# Designing a Minibinder Against GerE

The target was the spore germination protein GerE.

Target sequence: MKEKEFQSKPLLTKREREVFELLVQDKTTKEIASELFISEKTVRNHISNAMQKLGVKGRSQAVVELLRMGELEL

Starting binder sequence: GSESNLSKAELEARLKKVIEVLDKEPPVPEENLSPEAREAVNAFRDLAYEILGNSKHAKEIAGIVEKNASKPEYDKVVKKLTRALLDDLEEQ

The predicted pose of the binder on its target:
Amino acid sequence: MKEKEFQSKPLLTKREREVFELLVQDKTTKEIASELFISEKTVRNHISNAMQKLGVKGRSQAVVELLRMGELEL
Amino acid sequence: GSESNLSKAELEARLKKVIEVLDKEPPVPEENLSPEAREAVNAFRDLAYEILGNSKHAKEIAGIVEKNASKPEYDKVVKKLTRALLDDLEEQ
């Protein structure tokens, strides 16, 4: 039992990360939905779920937090 | 101009202008910005201050901008941050 009990699972699902990666590439919700083969509502749900997990109220705050955590690259 | 006189629509229009300028630029580090792109980056800084004030979030954004100054796609980092702020305003 080392102090290596990592809580290092990624906070975001793969889909949530994919949505944010496209968001920072200047994609609209409609374009993201089309590229990922999901509905616009599902895209918005992924964004909302990610923001809730991050404890933030805005998309720019989510982007900043993901960059700090190494979960997103620009 | 003071920090609270710009309407949401005026802020959105100015953020869109920054994006338009930077969209036309090739990926470059800060030192290679064209004069027009440099003005757009400065406008972004002013707009971030108008929107966020001296908040922790504004300081974090400024830090990201400074940390990326030597990267070959610096202007695109600023463009992406500008888009994120615009998305925040449009969602209000």
């Amino acid at each position: 039992m080392k102090e290596k009990e990592f809580q290092s699972k990624p906070l975001l699902t793969k889909r949530e990360r994919e949505v944010f990666e496209l968001l920072v590439q200047d994609k609209t919700t409609k374009e993201i939905a089309s590229e990922l083969f999901i509905s616009e509502k599902t895209v918005r749900n992924h964004i909302s779920n990610a923001m809730q997990k991050l404890g933030v109220k805005g998309r720019s705050q989510a982007v900043v937090e993901l960059l700090r955590m190494g979960e997103l690259e620009l | 101009g003071s920090e609270s006189n710009l309407s949401k629509a005026e802020l959105e229009a100015r953020l869109k202008k920054v994006i338009e300028v930077l969209d036309k630029e090739p990926p470059v580090p800060e030192e290679n910005l064209s004069p027009e792109a440099r003005e757009a980056v400065n406008a972004f800084r002013d707009l971030a201050y108008e929107i966020l004030g001296n908040s922790k979030h504004a300081k974090e954004i400024a830090g990201i901008v400074e940390k990326n100054a030597s990267k070959p796609e610096y202007d695109k980092v600023v463009k992406k941050l500008t888009r994120a702020l615009l998305d925040d305003l449009e969602e209000q």

All structures and binding outcomes here are computed predictions, not measurements.

## Round 1: Glu60Lys and Leu85Pro

Glu60Lys altered helix 3 of the binder and Leu85Pro altered helix 4. The starting design had no reliable placement on GerE, so neither original residue had assignable contacts. The predicted effect on binding was detrimental, and the starting design remained the running best. The variant also lacked a reliable placement, and proline may have disrupted helix 4.

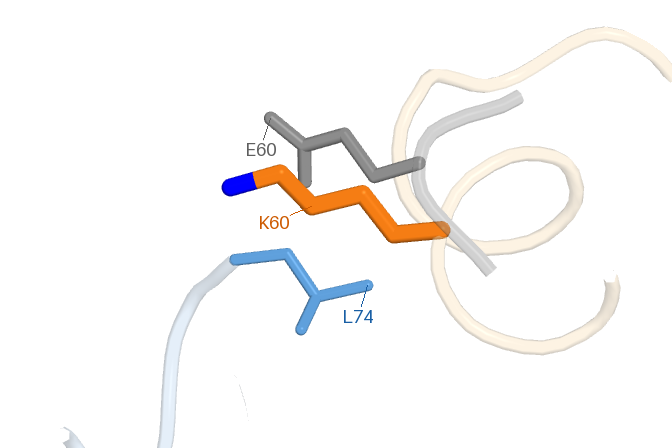
Glu60Lys is shown with target Leu74, the old binder laid onto the new pose, with the old side chain gray, the new one orange and the target blue. Each close-up shows one of several predicted models, with close polar atoms joined by dashes; the text goes by what most predictions agree on, which may be fewer bonds.

## Round 2: Glu12Ile, Arg83Ala and Ala84Leu

Glu12Ile in helix 1 joined Arg83Ala and Ala84Leu in helix 4, again at positions without assignable contacts. The variant showed better predicted binding and became the running best.

The binder now had a defined pose. Leu84 packed against target Ser60 and Val63, Ala83 grazed target Asp26, and Ile12 made no consistent contact. Leucine plausibly supplied a hydrophobic anchor that alanine was too short to provide, although it was not tested alone.

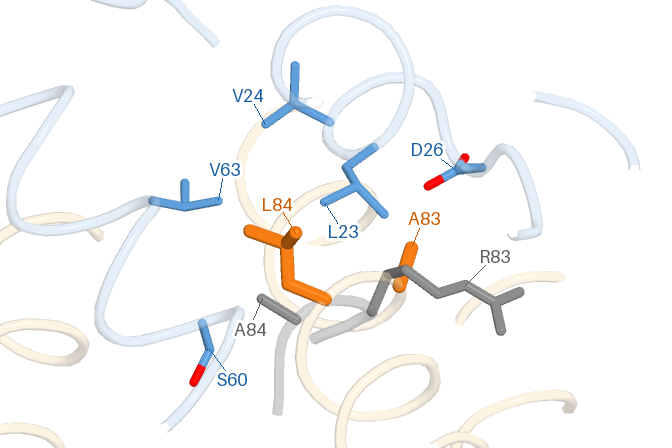
Ala84Leu and Arg83Ala are shown with target Leu23, Asp26, Ser60 and Val63.

## Round 3: Ile64His, Leu81Phe and Asp88Ala

Ile64His replaced a helix 3 residue resting on target Val64, and Leu81Phe one that brushed target Leu74. Asp88Ala removed a helix 4 carboxylate hydrogen-bonded to target Ser60 and the backbone of target Arg59 and Ser60. Under these mutations, the modelled interface became weaker.

The binder adopted a different pose, with His64 and Phe81 against target Leu74 and Ala88 against target Ser60, Gln61 and Val64. Losing the aspartate's hydrogen bonds may have allowed the shift.

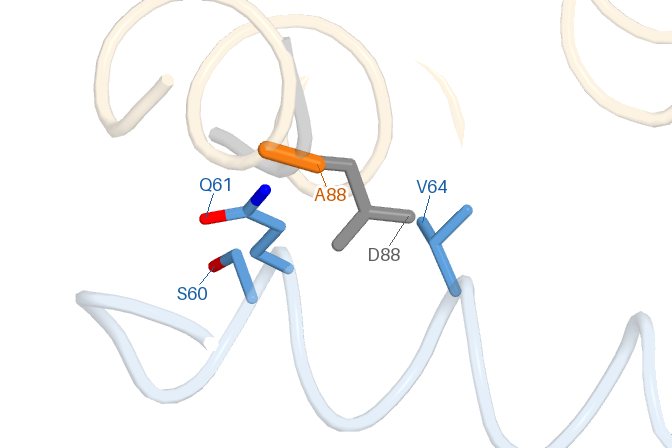
Asp88Ala is shown with target Ser60, Gln61 and Val64, the old binder laid onto the new pose.

## Round 4: Glu60Leu and Asp88Lys

Glu60Leu removed an acid that lay against target Val64, near the like charge of target Glu65, while Asp88Lys reversed the charge facing target Arg59 and Ser60. Computed against the running best, the outcome was strongly negative for binding. No dependable pose emerged. Lysine cannot accept hydrogen bonds as aspartate does, and the target arginine may have repelled it.

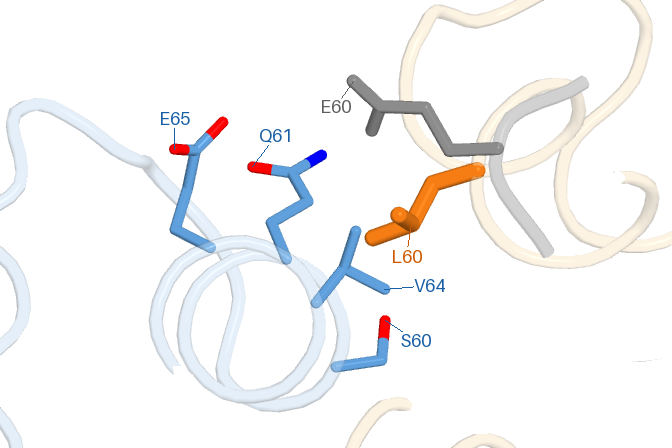
Glu60Leu is shown with target Val64 and Glu65, the variant laid onto the earlier pose.

## Round 5: Ile64Gly, Ala83Tyr and Leu84Gln

Ile64Gly, Ala83Tyr and Leu84Gln changed the binder residues touching target Val64, Asp26, and Ser60 with Val63, respectively. Their effect on predicted binding was severely detrimental, and the binder could not be placed with confidence. Glycine and glutamine both sacrifice hydrophobic surface, which probably mattered, though the bulky tyrosine may have contributed.

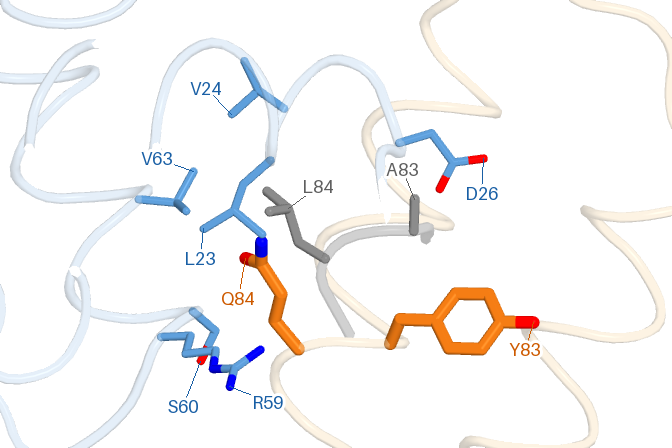
Leu84Gln and Ala83Tyr are shown with target Leu23, Asp26, Ser60 and Val63.

## Round 6: Glu60Arg, Lys80Asn and Asp88Glu

Glu60Arg and Lys80Asn replaced residues lying against target Val64 and Leu74, respectively, and Asp88Glu lengthened the acid bonded to target Arg59 and Ser60. The variant showed much poorer predicted binding and had no settled pose. Glutamate kept the charge but may have been too long for the backbone hydrogen bonds. Either accompanying mutation could also have been responsible.

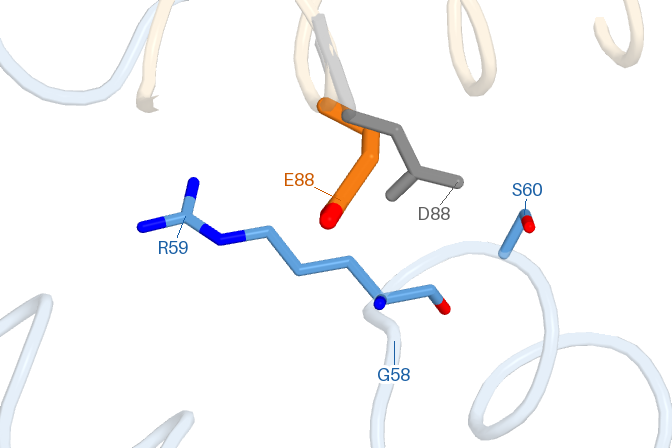
Asp88Glu is shown with target Gly58, Arg59 and Ser60, the variant laid onto the earlier pose.

## Round 7: Glu91Tyr

Glu91Tyr replaced a helix 4 residue that both packed against target Arg59 and formed a salt bridge with it. The modelled interface became neither clearly stronger nor weaker, and Glu91 was retained. Tyr91 still lay against the arginine, so aromatic packing may have compensated for the lost charge pair.

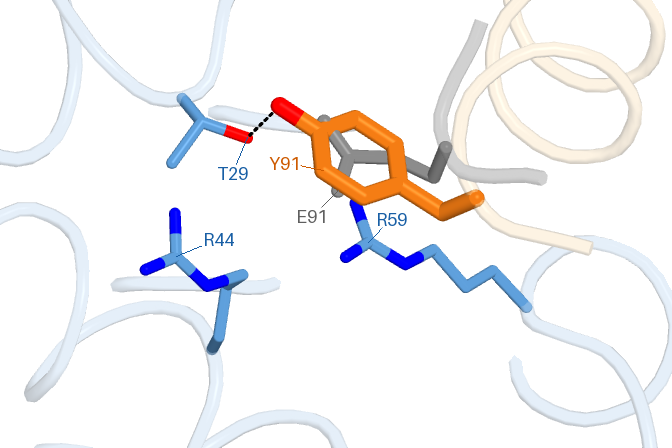
Glu91Tyr is shown with target Thr29, Arg44 and Arg59.

## Round 8: His57Ile and Lys80Arg

His57Ile changed a helix 3 residue touching target Gln61, and Lys80Arg changed one touching target Leu74. Relative to the running best, the computed outcome was negative for binding. With the pose uncertain, no new contacts could explain this, although branched, nonpolar isoleucine may have been a poor substitute for a flat, polar ring.

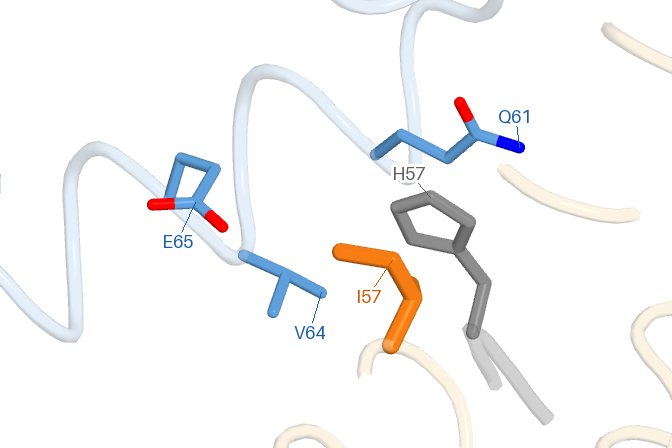
His57Ile is shown with target Gln61, Val64 and Glu65.

## Round 9: Lys17Ala

Lys17Ala shortened a helix 1 side chain that had no persistent contact with GerE. Its predicted effect on binding was favorable, and it was carried forward.

Ala17 made no persistent contact either, but binder Glu91 gained a salt bridge with target Arg44. Alanine favors helices and might have acted through the binder's fold; the contacts did not reveal how.

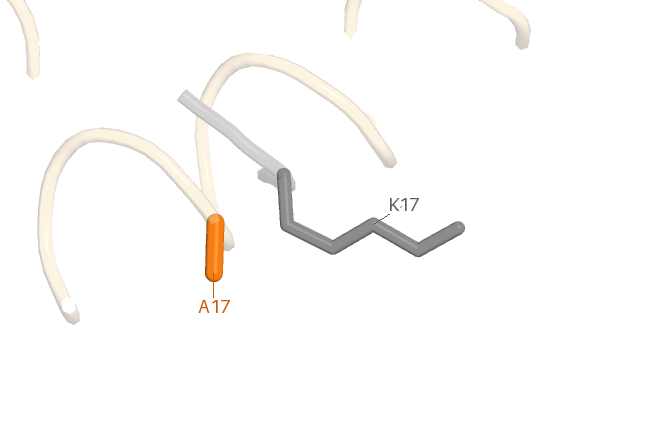
Lys17Ala is shown with no target residue close enough to draw.

## Round 10: His57Leu, Asp87Leu and Asp88Asn

His57Leu replaced a histidine that now hydrogen-bonded to target Ser60 and packed against target Ser60, Gln61 and Val64. Asp87Leu removed a salt bridge partner of target Arg59, and Asp88Asn neutralized the acid bonded to the target backbone. The variant showed far poorer predicted binding, with no trustworthy pose. The polar network around target Arg59 and Ser60 had probably lost too many partners.

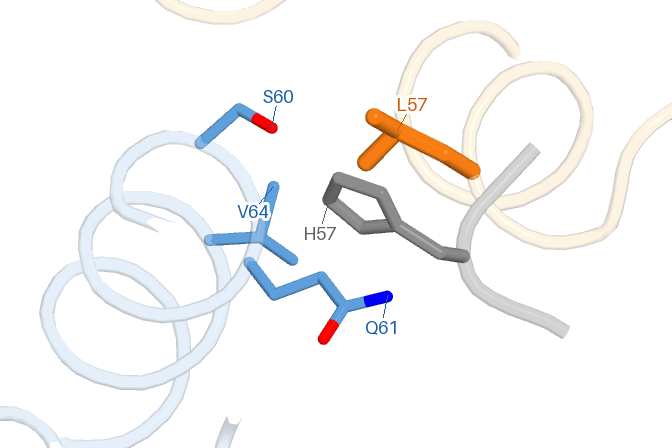
His57Leu is shown with target Ser60, Gln61 and Val64.

## Round 11: His57Trp, Ile64Val and Ala83His

His57Trp enlarged the ring bonded to target Ser60, Ile64Val trimmed a residue on target Val64, and Ala83His enlarged one against target Asp26. Under these mutations, the modelled interface became much weaker.

Trp57 lay against target Val56, Gln61 and Glu65 without the hydrogen bond. Binder Val64 moved to target Leu67, binder Ile61 met target Val64, and His83 had no stable contact. Packing between Leu84 and target Leu23, and between Asp87 and target Arg59, disappeared. The large indole may have displaced the helices.

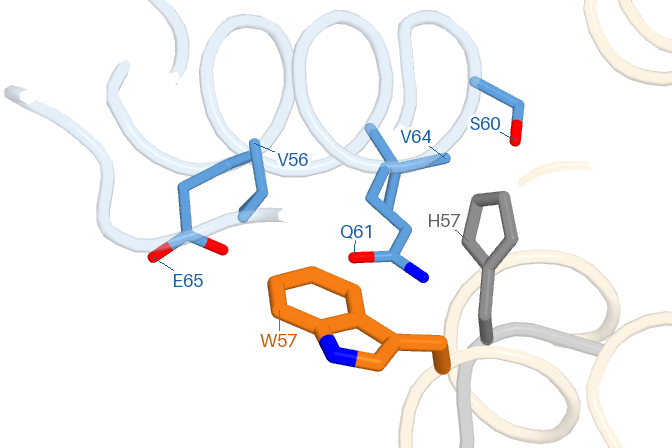
His57Trp is shown with target Val56, Ser60, Gln61, Val64 and Glu65.

## Round 12: Glu36Lys and Ala48Met

Glu36Lys and Ala48Met changed helix 2, where neither original residue consistently touched GerE. Computed against the running best, the outcome was positive for binding, and both mutations were kept.

Neither new residue made steady contact. Binder Lys56 no longer sat near the like charge of target Arg68, and Leu84 lost its packing against target Ser60. Reduced repulsion might have helped, but neither mutation could be credited separately.

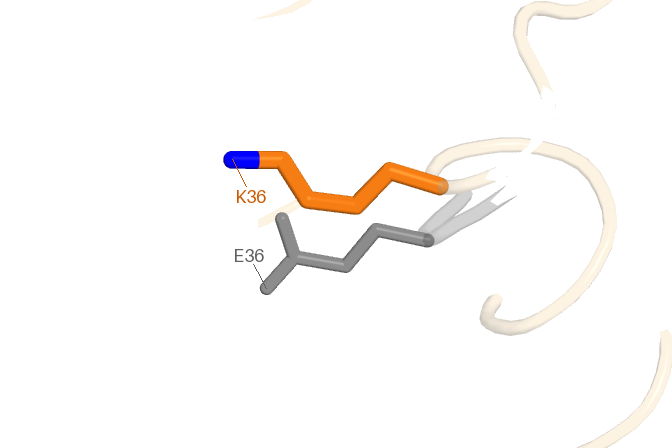
Glu36Lys is shown with no target residue near enough to include.

## Round 13: Ala83Arg

Ala83Arg restored the starting residue where alanine only grazed target Asp26. The predicted effect on binding was essentially neutral, so Ala83 stayed.

Arg83 packed against target Asp26 and formed a salt bridge with it. Lys80 and Leu84 gained packing against target Val24 and Ser60, respectively, while Asp87 and Asp88 lost theirs against target Arg59 and Ser60. These changes may have cancelled, and the result suggested that removing this arginine had not driven the gain in round 2.

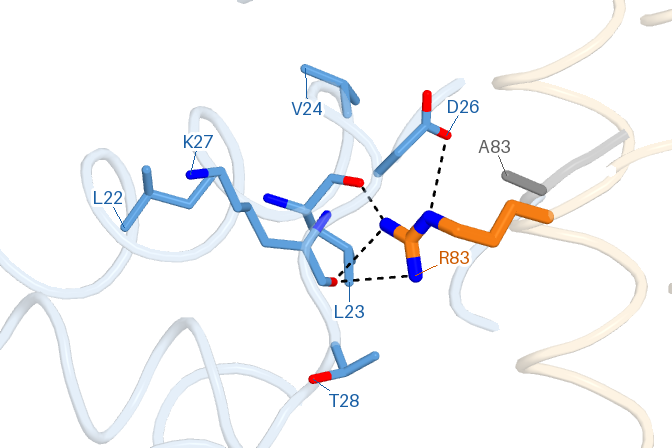
Ala83Arg is shown with target Leu23, Val24, Asp26 and Lys27.

## Round 14: Glu66Tyr

Glu66Tyr replaced a helix 3 residue with no lasting target contact. The variant showed much poorer predicted binding. Tyr66 had no lasting contact either, while Leu84 gained packing against target Ser60, and Asp88 against target Gly58 and Arg59. These contacts did not explain the loss.

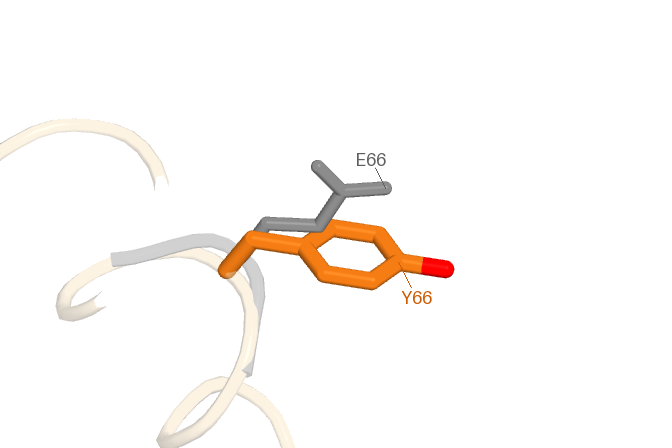
Glu66Tyr is shown with no target residue within drawing range.

## Round 15: Leu81Tyr, Asp87Leu and Asp88Ala

Leu81Tyr enlarged a residue resting on target Leu74, while Asp87Leu and Asp88Ala removed the neighboring acids that engaged target Arg59 and Ser60. The modelled interface became far weaker, leaving no reliable pose. As in round 10, losing both carboxylates was a likely cause, since the replacements could not pair with the arginine's charge.

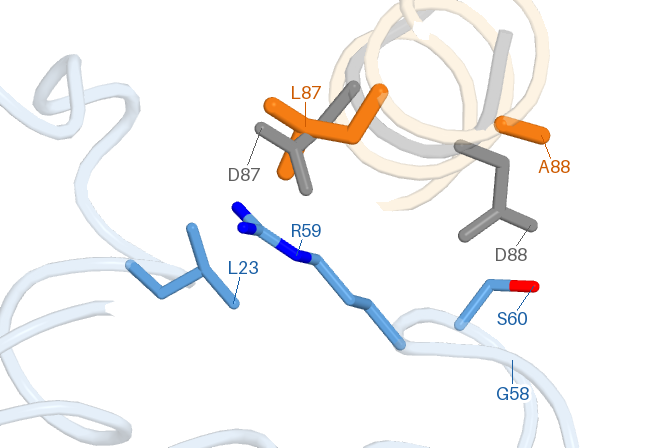
Asp87Leu and Asp88Ala are shown with target Leu23, Gly58, Arg59 and Ser60, the variant laid onto the earlier pose.

## Round 16: His57Leu

His57Leu, this time alone, replaced the ring that hydrogen-bonded to target Ser60 and touched target Gln61 and Val64. Compared with the running best, the computed outcome was strongly negative for binding.

Leu57 still packed against target Gln61 and Val64 but lost all contact with target Ser60. This isolated the importance of histidine and suggested that hydrophobic packing could not replace its shape and hydrogen bonding.

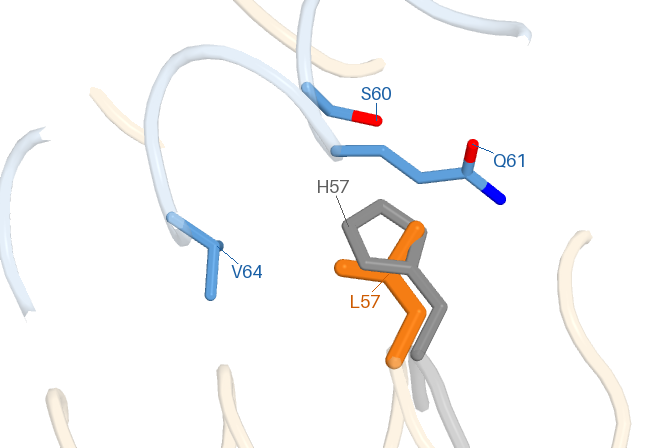
His57Leu is shown beside target Ser60, Gln61 and Val64.

## Round 17: Lys79Met, Leu81Tyr and Asp87Glu

Lys79Met removed a salt bridge to target Asp26, Leu81Tyr changed a contact with target Leu74, and Asp87Glu lengthened the acid paired with target Arg59. Their predicted effect on binding was highly detrimental, and the binder's placement became uncertain. Keeping a negative charge at binder position 87 was not sufficient, though the lost lysine or added tyrosine could equally have been the cause.

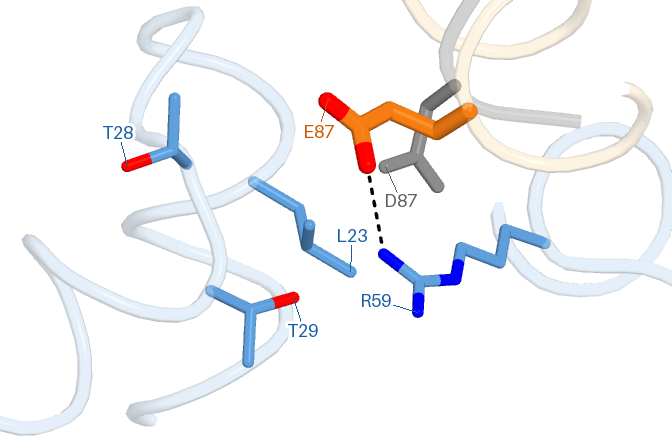
Asp87Glu is shown with target Leu23, Thr28, Thr29 and Arg59.

## Round 18: His57Lys and Asp87Glu

His57Lys replaced a hydrogen-bonding partner of target Ser60, and Asp87Glu again extended a salt bridge partner of target Arg59. The variant showed far poorer predicted binding and no well-defined pose. Flexible lysine probably could not reproduce the fit of the histidine ring, which left the separate cost of glutamate unresolved.

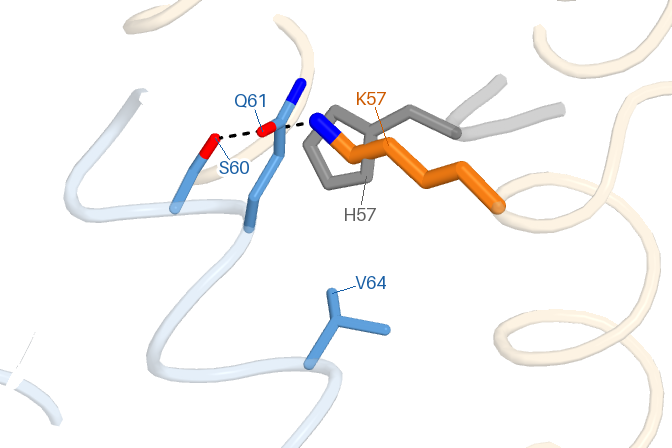
His57Lys is shown with target Ser60, Gln61 and Val64.

## Round 19: Ile64Phe

Ile64Phe put an aromatic ring where isoleucine had rested on target Val64. Under this mutation, the modelled interface became much weaker.

Phe64 reached target Val64, Leu67 and Leu74, and binder Val77, Leu84 and Asp88 gained packing against target Leu74, Ser60 and Gly58, respectively. However, His57 lost packing against target Ser60 and Val64, and Glu60 against target Val64. The larger ring may have levered helix 3 away from contacts more valuable than those it added.

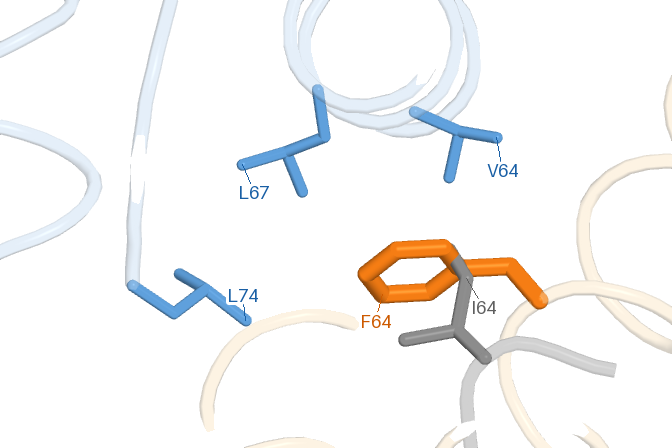
Ile64Phe is shown with target Val64, Leu67 and Leu74.

## The resulting design and what GerE wants from a binder

The overall best design came from round 12 and carried Glu12Ile, Lys17Ala, Glu36Lys, Ala48Met, Arg83Ala and Ala84Leu. Its predicted binding was far better than that of the start, and its interface was modelled with confidence.

Final binder sequence: GSESNLSKAELIARLKAVIEVLDKEPPVPEENLSPKAREAVNAFRDLMYEILGNSKHAKEIAGIVEKNASKPEYDKVVKKLTALLLDDLEEQ

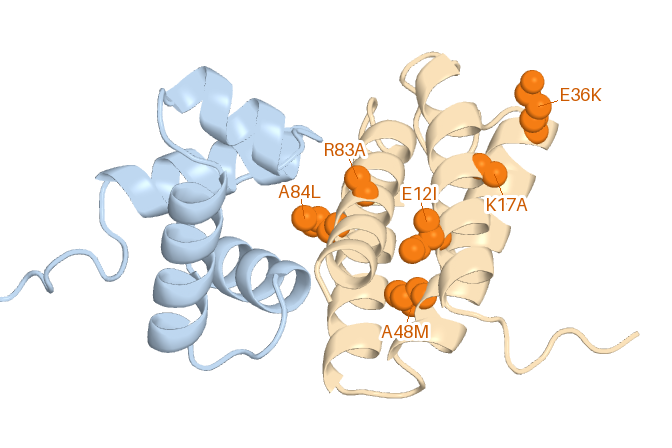
The whole final complex is shown with the target pale blue, the binder pale orange and side chains that differ from the start as orange spheres.

The predictions favored a binder that engaged target Arg59 and Ser60 with polar side chains from helices 3 and 4. Asp88 bonded to their backbone and to the serine, Asp87 and Glu91 paired with the arginine, and His57 bonded to the serine. Glu91 also reached target Arg44, and Lys79 paired with target Asp26. The case for histidine rested partly on an isolated mutation, whereas the case for the two aspartates and Lys79 came from combined ones.

Alongside this network, the predictions favored medium-sized aliphatic residues: Leu84 against target Leu23 and Val63, Ile64 against target Val64, and Leu81 against target Leu74. Binder Glu60 and Lys80 added packing on those last two target residues. Binder position 83 tolerated alanine or arginine, and position 91 glutamate or tyrosine.

The predictions argued against replacing His57, altering Asp87 or Asp88, or placing phenylalanine at binder position 64, and extra contacts did not guarantee improvement. Positions outside the interface also mattered: the models favored Ala17 and the combination of Lys36 and Met48, and strongly disfavored tyrosine in place of Glu66.